# Fitting a nanobody to the helical face of a DUF4242 protein

An aspartate sticks out from a helix of the target, a DUF4242 domain-containing protein from Mesorhizobium, offering a charged handle on a face lined with small alanine and glycine residues. The nanobody variants compared here lie across this helix and the loops beside it. All structures and binding effects come from computed models of the complex and their interface scores, and none is measured.

Target sequence: MPRYLVERTFPDGLVVPINDAGVDAMNGVITRNAEKGVTWVQSFVSPDKKHSFCIYDGPSPEAIRSTAQKNSLPVDKITEVRVLDPYFYR

Starting nanobody: QVQLQESGGGLVQAGGSLRLSCTTSGFTFSGSYISWFRQAPGEEREFVGRILLYGGRTRYADSVKGRFTISRDNAKNTFYLQMNSLKTEDTAVYYCAAKHVFYKVQYWGQGTQVTVSS

A model of the two together, with the target as the first chain:
Amino acid sequence: MPRYLVERTFPDGLVVPINDAGVDAMNGVITRNAEKGVTWVQSFVSPDKKHSFCIYDGPSPEAIRSTAQKNSLPVDKITEVRVLDPYFYR
Amino acid sequence: QVQLQESGGGLVQAGGSLRLSCTTSGFTFSGSYISWFRQAPGEEREFVGRILLYGGRTRYADSVKGRFTISRDNAKNTFYLQMNSLKTEDTAVYYCAAKHVFYKVQYWGQGTQVTVSS
């Protein structure tokens, strides 16, 4: 399964709620991603919350864009990537 | 473009019931919730309740719990606030609001007046 890095900008800052609304939103995102064969792997968010770097496994960049649109998330750039993990070199 | 319009407000006697409607358009419901707020003259807007659009879970302010119920229609673009056992202190302009949990912006309707007379 190809892996993608998705860069996003949030001009007013990403809200990261730690409540029942946030849990509900996350479950909705996971469900909608799964409909397109897209799996969220991990995300990194800048300290000011204006930038995110999200890693997904999915069949194509088009699938990534489709899920982003359905989840109301911006996309600045999608880059196909491979894993480089220190444990591969031990 | 997001639009919200409330309707169903009016004059009702204490102990009565009233149902407000909020019709939405241009809003993406994934990751979102619809809330009801109210504002009496000279006071700040007060949270009344909300419904989470994935899963349908609701939450209410203590002052209305057990008396007010939020629901949505089968077409999923109209939301209701059922207000039972109304009291004079429930007199206010009622607003519906929509928000996506990942963004700070909240979209507001123009409000509908509810007046509860003794």

That aspartate is Asp24. In the starting design, Leu52 and Tyr54 of the binder's CDR2 rest against it, while Arg50 pairs with target Asp20. CDR1 meets target Arg32 and Asn71, and CDR3 sets Phe102 among the target's hydrophobic Leu14, Val29 and Leu73. Every mutation is in the binder, and each trial is compared with the parent, meaning the best design up to that point.

## CDR2 along the helix

Trial 1, Gly55Ser, is predicted to bind much more tightly than the start. Glycine has no consistent contact here, whereas serine hydrogen-bonds to target Asp24 through both its backbone and its side chain. A carboxylate can accept several hydrogen bonds, so this paired grip probably explains the gain. The variant becomes the parent.

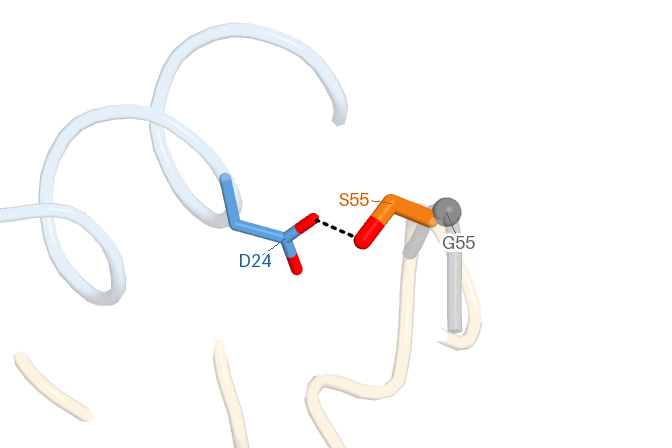
Gly55Ser beside target Asp24, with the old side chain in gray, the new one in orange and the target in blue. The close-ups each come from a single predicted structure, whose polar contacts are dashed; only those that persist from model to model count as bonds in the text.

Trial 2, Arg50Ile + Tyr54Ala + Lys104Ile, is far inferior by the score. The complex cannot be modelled with confidence, so only the parent's contacts offer clues. There, Arg50 forms a salt bridge with target Asp20, Tyr54 covers the helix from Asp24 to Thr31, and Lys104 hydrogen-bonds to the backbone of target Asp12. The replacements are poorly equipped for those jobs, though their separate costs are unknown.

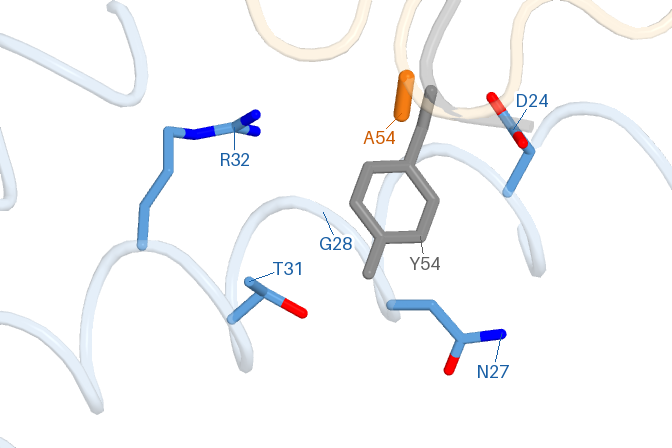
Tyr54Ala with target Asp24, Asn27, Gly28, Thr31 and Arg32.

In trial 3, Leu53Asp + Tyr54His is disfavored by the calculation. Leu53 only grazes target Asp24, while Asp53 gains a backbone hydrogen bond to it and a salt bridge with target Arg32. His54 covers the same helix residues as tyrosine but lacks the hydrogen bond to target Thr31. That loss, or the cost of stripping water from the new charge, may outweigh the added bonds.

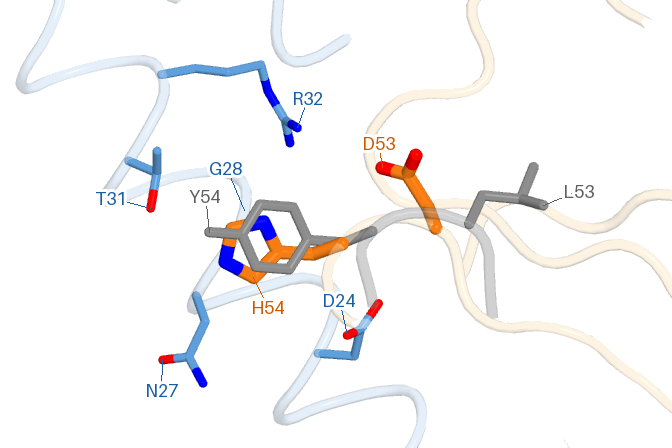
Leu53Asp and Tyr54His along the target helix from Asp24 to Arg32.

## CDR1 and the target's Lys70 to Ser72 stretch

Trial 4, Thr28Ile + Ser30Asp + Ser55Asn, is expected to reduce affinity sharply, and it yields no reliable binding geometry. Isoleucine cannot reproduce the hydrogen bond from Thr28 to target Ser72. Aspartate lacks the hydroxyl of Ser30, which bonds to the backbone of target Lys70, and asparagine changes the reach toward target Asp24. With three hydroxyls replaced together, any of them could be responsible.

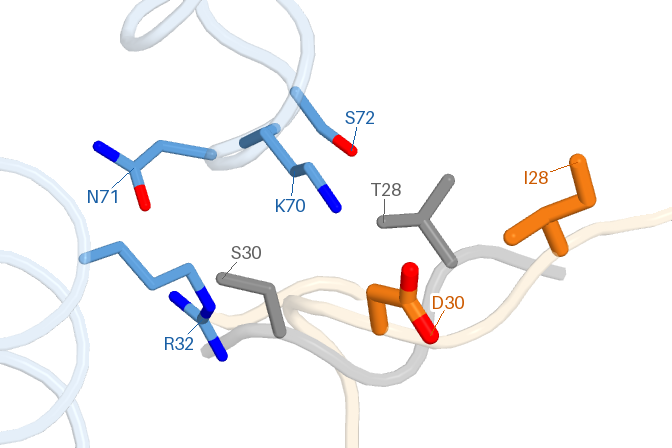
Thr28Ile and Ser30Asp near target Arg32, Lys70, Asn71 and Ser72.

Trial 5, Thr28Asn alone, is about level with the parent by the score. Asparagine touches target Ser72 and hydrogen-bonds to it just as threonine does, suggesting that either small polar residue serves here. The parent keeps Thr28.

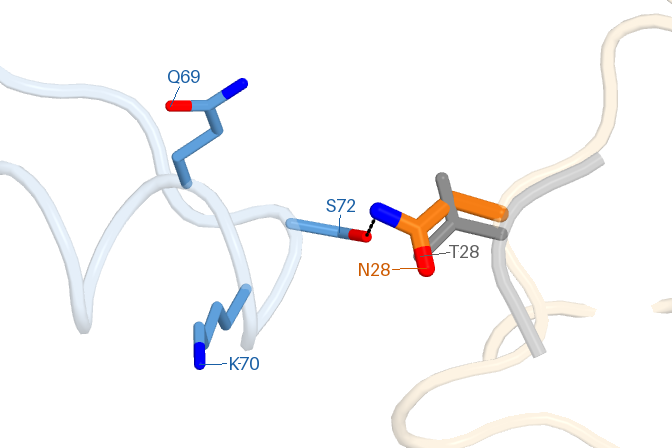
Thr28Asn with target Gln69, Lys70 and Ser72.

## CDR3 and the hydrophobic patch

Trial 6, Arg50Lys + Tyr103Arg, is predicted to bind much more weakly. Lys50 preserves the salt bridge with target Asp20. Arg103 still lies against target Phe10 but loses tyrosine's hydrogen bond to the backbone of target Ser72. Elsewhere, binder Ser30 and Phe102 lose their packing against target Arg32 and Leu14, respectively, and Lys104 loses its bond to target Asp12. The disturbance appears to spread well beyond the mutated positions.

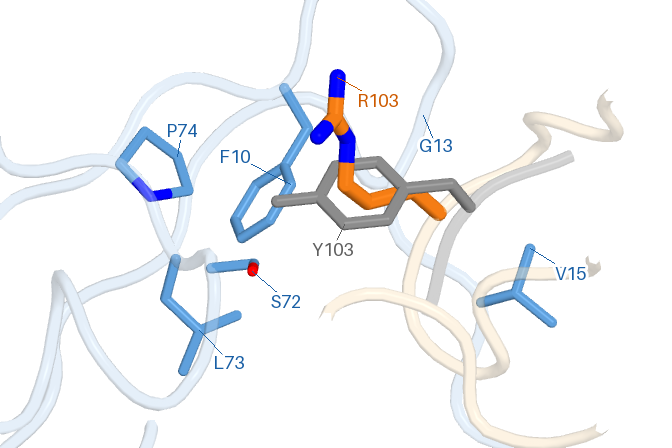
Tyr103Arg among target Phe10, Val15, Ser72 and Pro74.

The calculation strongly disfavors trial 7, Leu53Trp + Val101Met. Trp53 skims target Asp24 as leucine does, and Met101 meets the same target residues as valine: Pro17, Ala21 and Ala25. The only contact lost is between binder Ser30 and target Arg32. Extra bulk may strain the fit, but the contacts do not explain so large a drop.

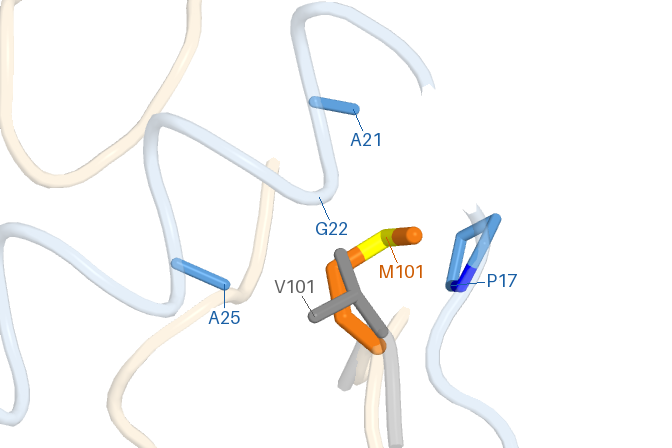
Val101Met facing target Pro17, Ala21, Gly22 and Ala25.

Trial 8, Gly31Asp + Tyr103Gly, is far inferior by the score. Asp31 comes near target Arg32 without forming a salt bridge. Gly103 gives up both the packing against target Phe10 and the bond to target Ser72, leaving a faint touch on target Val15. Binder Ser30 also loses its hold on target Arg32 and Lys70, and Phe102 parts from target Leu14. Removing the ring plausibly loosens this side of the interface, although Asp31 may contribute.

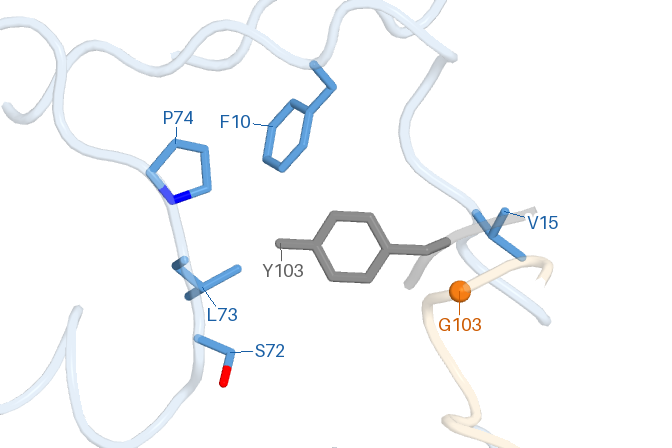
Tyr103Gly with target Phe10, Val15, Ser72, Leu73 and Pro74.

In trial 9, Ser55Gly + Tyr103Asn is expected to reduce affinity greatly, and the binder's placement is uncertain. Returning to glycine removes the grip on target Asp24 gained in trial 1. Asparagine is probably too short to span target Phe10 and Ser72 as Tyr103 does, but its effect cannot be separated from the reversion.

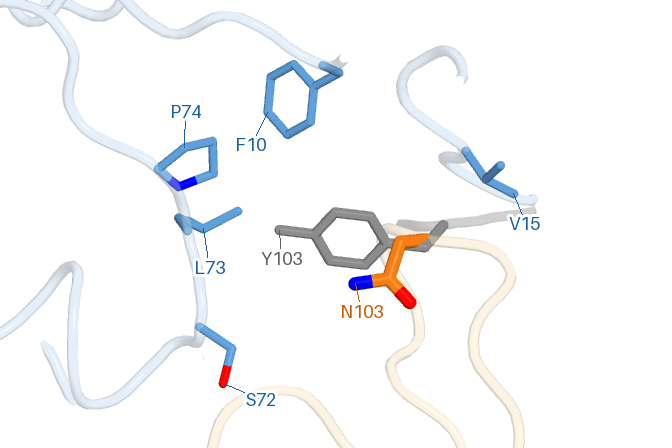
Tyr103Asn near target Phe10, Val15 and Ser72.

## The helix face and its neighboring loops

Trial 10, Arg50Lys + Tyr54Arg + Tyr103Val, is heavily disfavored by the calculation, with no dependable model to inspect. Lysine can pair with target Asp20, as trial 6 shows, though that does not make it equivalent to arginine. The variant also loses two broad rings, one over target Gly28 and one against target Phe10. A flexible arginine and a short valine are unlikely to match those surfaces.

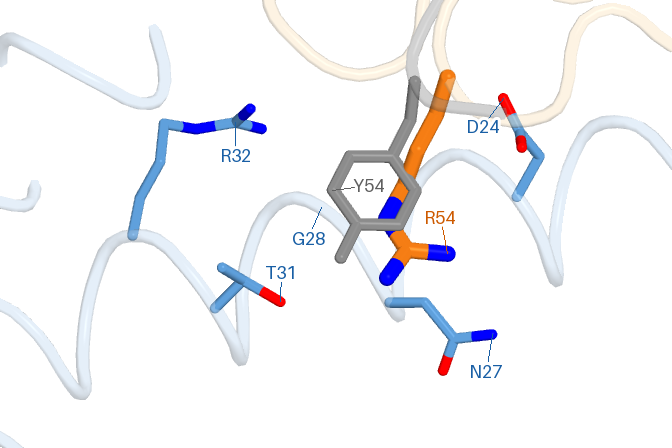
Tyr54Arg over target Asp24, Asn27, Gly28 and Thr31.

Trial 11, Ser30Ala + Tyr54Phe + Ser55Asp, is predicted to bind far more weakly, and its contacts cannot be assigned reliably. The first two mutations each delete a hydroxyl from a residue that hydrogen-bonds to the target, at Lys70 and Thr31 respectively. The third would put a negative charge beside target Asp24. Lost bonds and repulsion are both plausible causes.

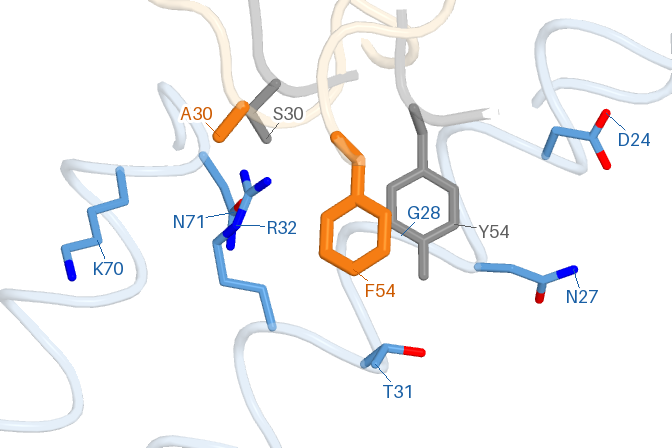
Ser30Ala and Tyr54Phe with target Asp24, Thr31, Arg32 and Lys70.

Trial 12, Tyr54Leu + Val101Ile + Phe102Tyr, is much inferior by the score and gives no trustworthy arrangement of the complex. Leucine cannot make tyrosine's hydrogen bond to target Thr31, and isoleucine adds bulk against the helix. In the parent, Phe102 sits among target Leu14, Met26, Val29 and Leu73, where an added hydroxyl might be buried without a partner. Substitutions that look conservative can be costly in combination.

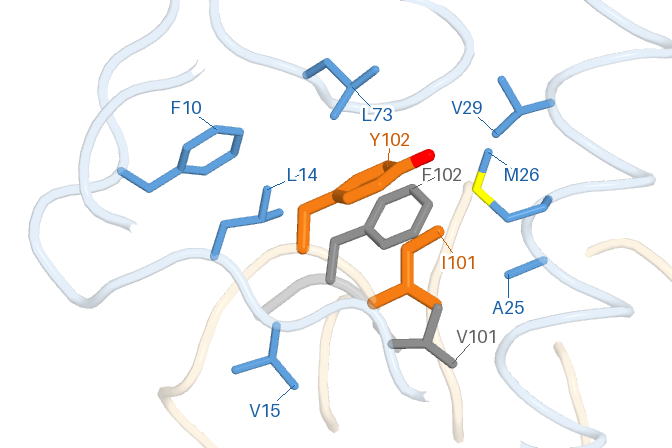
Val101Ile and Phe102Tyr among target Leu14, Ala25, Met26, Val29 and Leu73.

Trial 13, Leu52Val alone, is expected to reduce affinity by a wide margin. Leucine spans target Asp20, Ala21 and Asp24, while the shorter valine meets Asp24 and Ala25. Nearby, binder Tyr54 loses both its packing and its backbone hydrogen bond with target Asp24. Binder Ser30 switches its bond from target Lys70 to Asn71, and Arg50 and Val101 gain helix contacts that fail to compensate. Leucine's length seems to set how CDR2 sits on the helix.

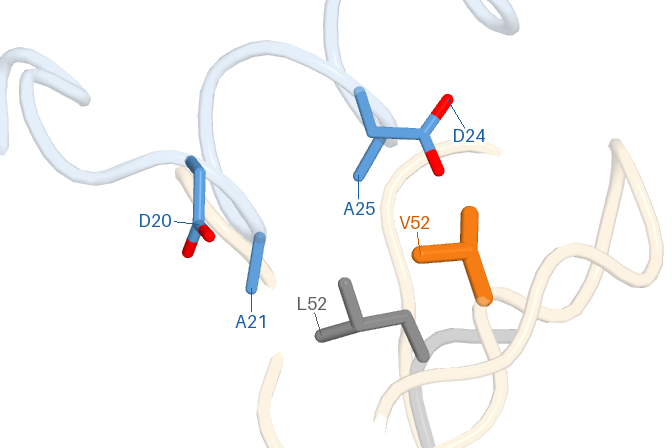
Leu52Val against target Asp20, Ala21, Asp24 and Ala25.

In trial 14, Arg50Leu + Tyr54Ser is strongly disfavored by the calculation. Leu50 loses the salt bridge with target Asp20 and finds no stable partner. Ser54 holds on to target Asp24 but no longer reaches Asn27, Gly28 or Thr31, and binder Val101 slips off target Pro17. The backbone bond at position 54 thus survives without the ring, while coverage farther along the helix appears to need a large side chain.

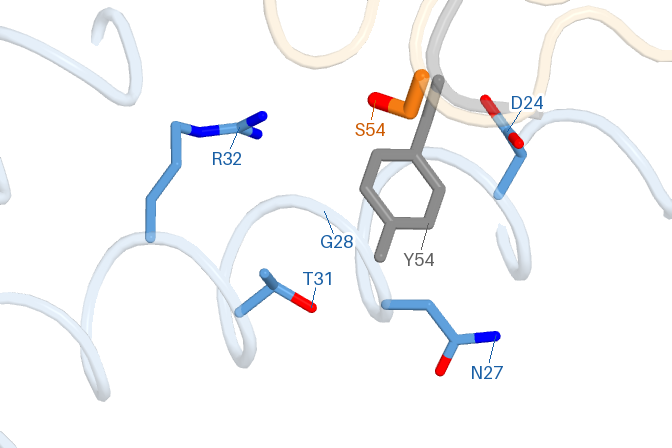
Tyr54Ser beside target Asp24, Asn27, Gly28 and Thr31.

Trial 15, Ser30Glu + Tyr54Arg + Ser55Lys, is predicted to bind more weakly. Glu30 forms a salt bridge with target Arg32, and Arg54 forms one with target Asp24. In exchange, the hydrogen bonds from these three positions to target Lys70, Thr31 and Asp24 disappear. Lys55 merely brushes Asp24, and binder Leu52 leaves target Asp20. As in trial 3, complementary charges on an exposed surface seem a poor trade for well-placed neutral bonds.

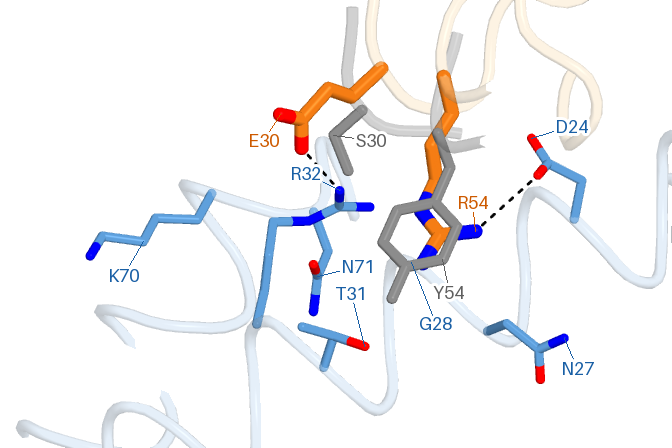
Ser30Glu and Tyr54Arg with target Asp24, Thr31, Arg32 and Lys70.

## CDR1 and CDR3 around target Ala25 and Asn71

Trial 16, Val101Gln + Phe102Trp, is inferior by the score. Tryptophan keeps phenylalanine's hydrophobic contacts and its backbone pairing with target Val15, and adds a hydrogen bond to the backbone of target Asn71. Gln101, however, retains only target Ala25, losing Pro17 and Ala21. Binder Ser30 also trades target Arg32 and Lys70 for a bond to Ser72. The cost could come from glutamine's poorer fit or from the larger ring displacing CDR1.

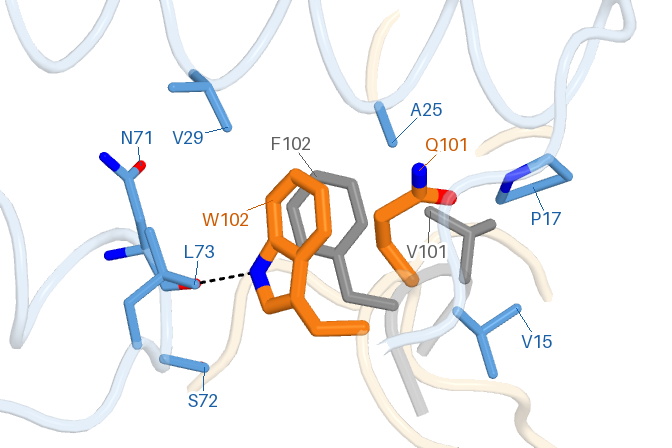
Val101Gln and Phe102Trp with target Val15, Pro17, Ala25, Val29 and Asn71.

Trial 17, Ser30Thr + Gly31Ser + Ser55Thr, is favored by the calculation. Thr30 keeps serine's contacts and adds packing against target Asn71. Where glycine hardly reaches the target, Ser31 rests on Ala25 and hydrogen-bonds to Arg32. Thr55 preserves the grip on target Asp24 and also packs against it. These small additions appear to fill space while sparing the hydrogen bonds, although binder Phe102 loses contact with target Leu73. All three pass into the new parent, with their individual shares unknown.

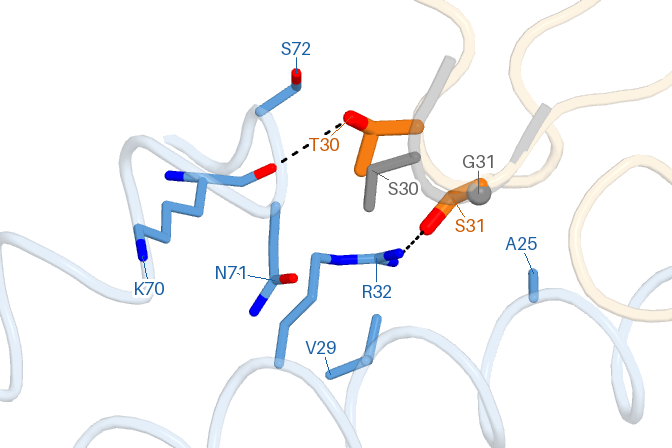
Ser30Thr and Gly31Ser near target Ala25, Arg32, Lys70 and Asn71.

Trial 18, Thr28Asn + Val101Thr, is expected to enhance affinity. In this parent Thr28 scarcely meets target Ser72, and Asn28 restores a hydrogen bond there. Thr101, similar in shape to valine, stays against target Pro17 and Ala25 but loses Ala21. Binder Thr30 drops its bond to target Lys70, and Ser31 its packing against target Ala25, so the contacts alone do not clearly explain the gain. Thr28Asn makes little difference in trial 5, but on a different parent, so neither mutation can take sole credit. Both are carried forward.

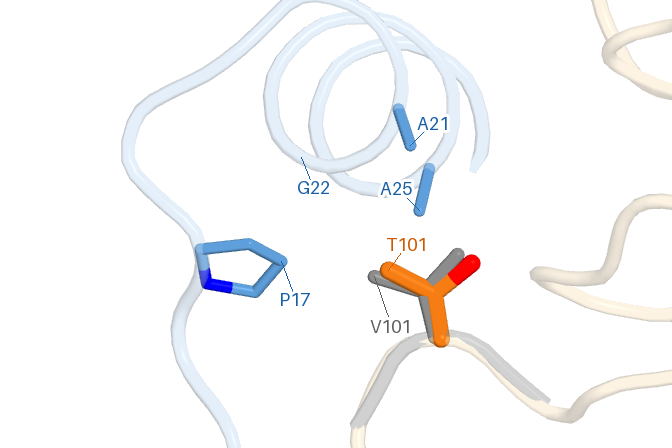
Val101Thr facing target Pro17, Ala21, Gly22 and Ala25.

Trial 19, Asn28Thr + Thr30Gly, is predicted to bind much more weakly. Thr28 loses the hydrogen bond to target Ser72, while Gly30 gives up the packing against target Asn71 and only grazes Arg32. Binder Ser31 gains packing and a hydrogen bond with target Ala25, which is not enough. CDR1 probably needs its hold on target Asn71 and Ser72, and glycine may also make the loop floppier. The parent is unchanged.

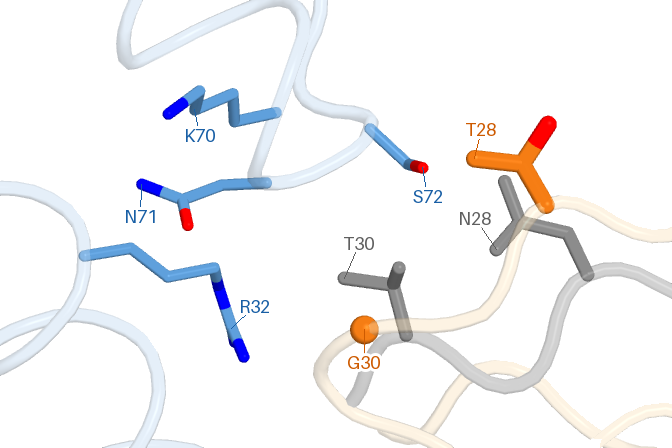
Asn28Thr and Thr30Gly with target Arg32, Lys70, Asn71 and Ser72.

## The interface as a whole

The best design overall is the variant from trial 18, which is far superior to the start by the score and has a confidently predicted interface. It differs from the start by Thr28Asn + Ser30Thr + Gly31Ser + Gly55Thr + Val101Thr.

Final nanobody: QVQLQESGGGLVQAGGSLRLSCTTSGFNFTSSYISWFRQAPGEEREFVGRILLYTGRTRYADSVKGRFTISRDNAKNTFYLQMNSLKTEDTAVYYCAAKHTFYKVQYWGQGTQVTVSS

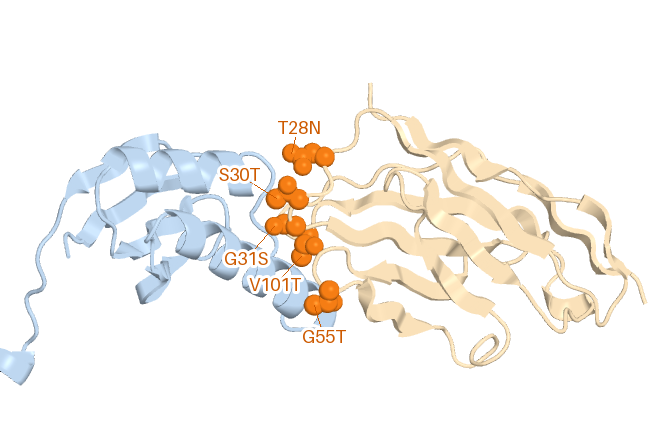
The whole final complex, with the target in pale blue, the binder in pale orange and the side chains that differ from the start as orange spheres.

Along the helix, the predictions favor a small hydroxyl residue, serine or threonine, at binder position 55 to grip target Asp24, and leucine at 52 to seat the loop. These two preferences have the clearest support, since single mutations isolate both positions. The favored design also keeps Tyr54 lying over target Gly28 and bonded to Thr31, with binder Arg50 and Arg59 both pairing with target Asp20.

In CDR3, the calculations prefer a compact branched residue at 101, phenylalanine at 102 in the hydrophobic patch, tyrosine at 103 bridging target Phe10 and Ser72, and lysine at 104 beside target Asp12. In CDR1 they prefer small, neutral polar residues at 28, 30 and 31, facing target Ser72, Asn71 and Arg32. These preferences rest mostly on combined mutations and are less certain individually.

The changes to avoid, as far as the predictions go, are shortening Leu52, replacing Tyr54 or Tyr103, enlarging position 101, and exchanging hydrogen-bonding hydroxyls for charges, even where a new salt bridge can form.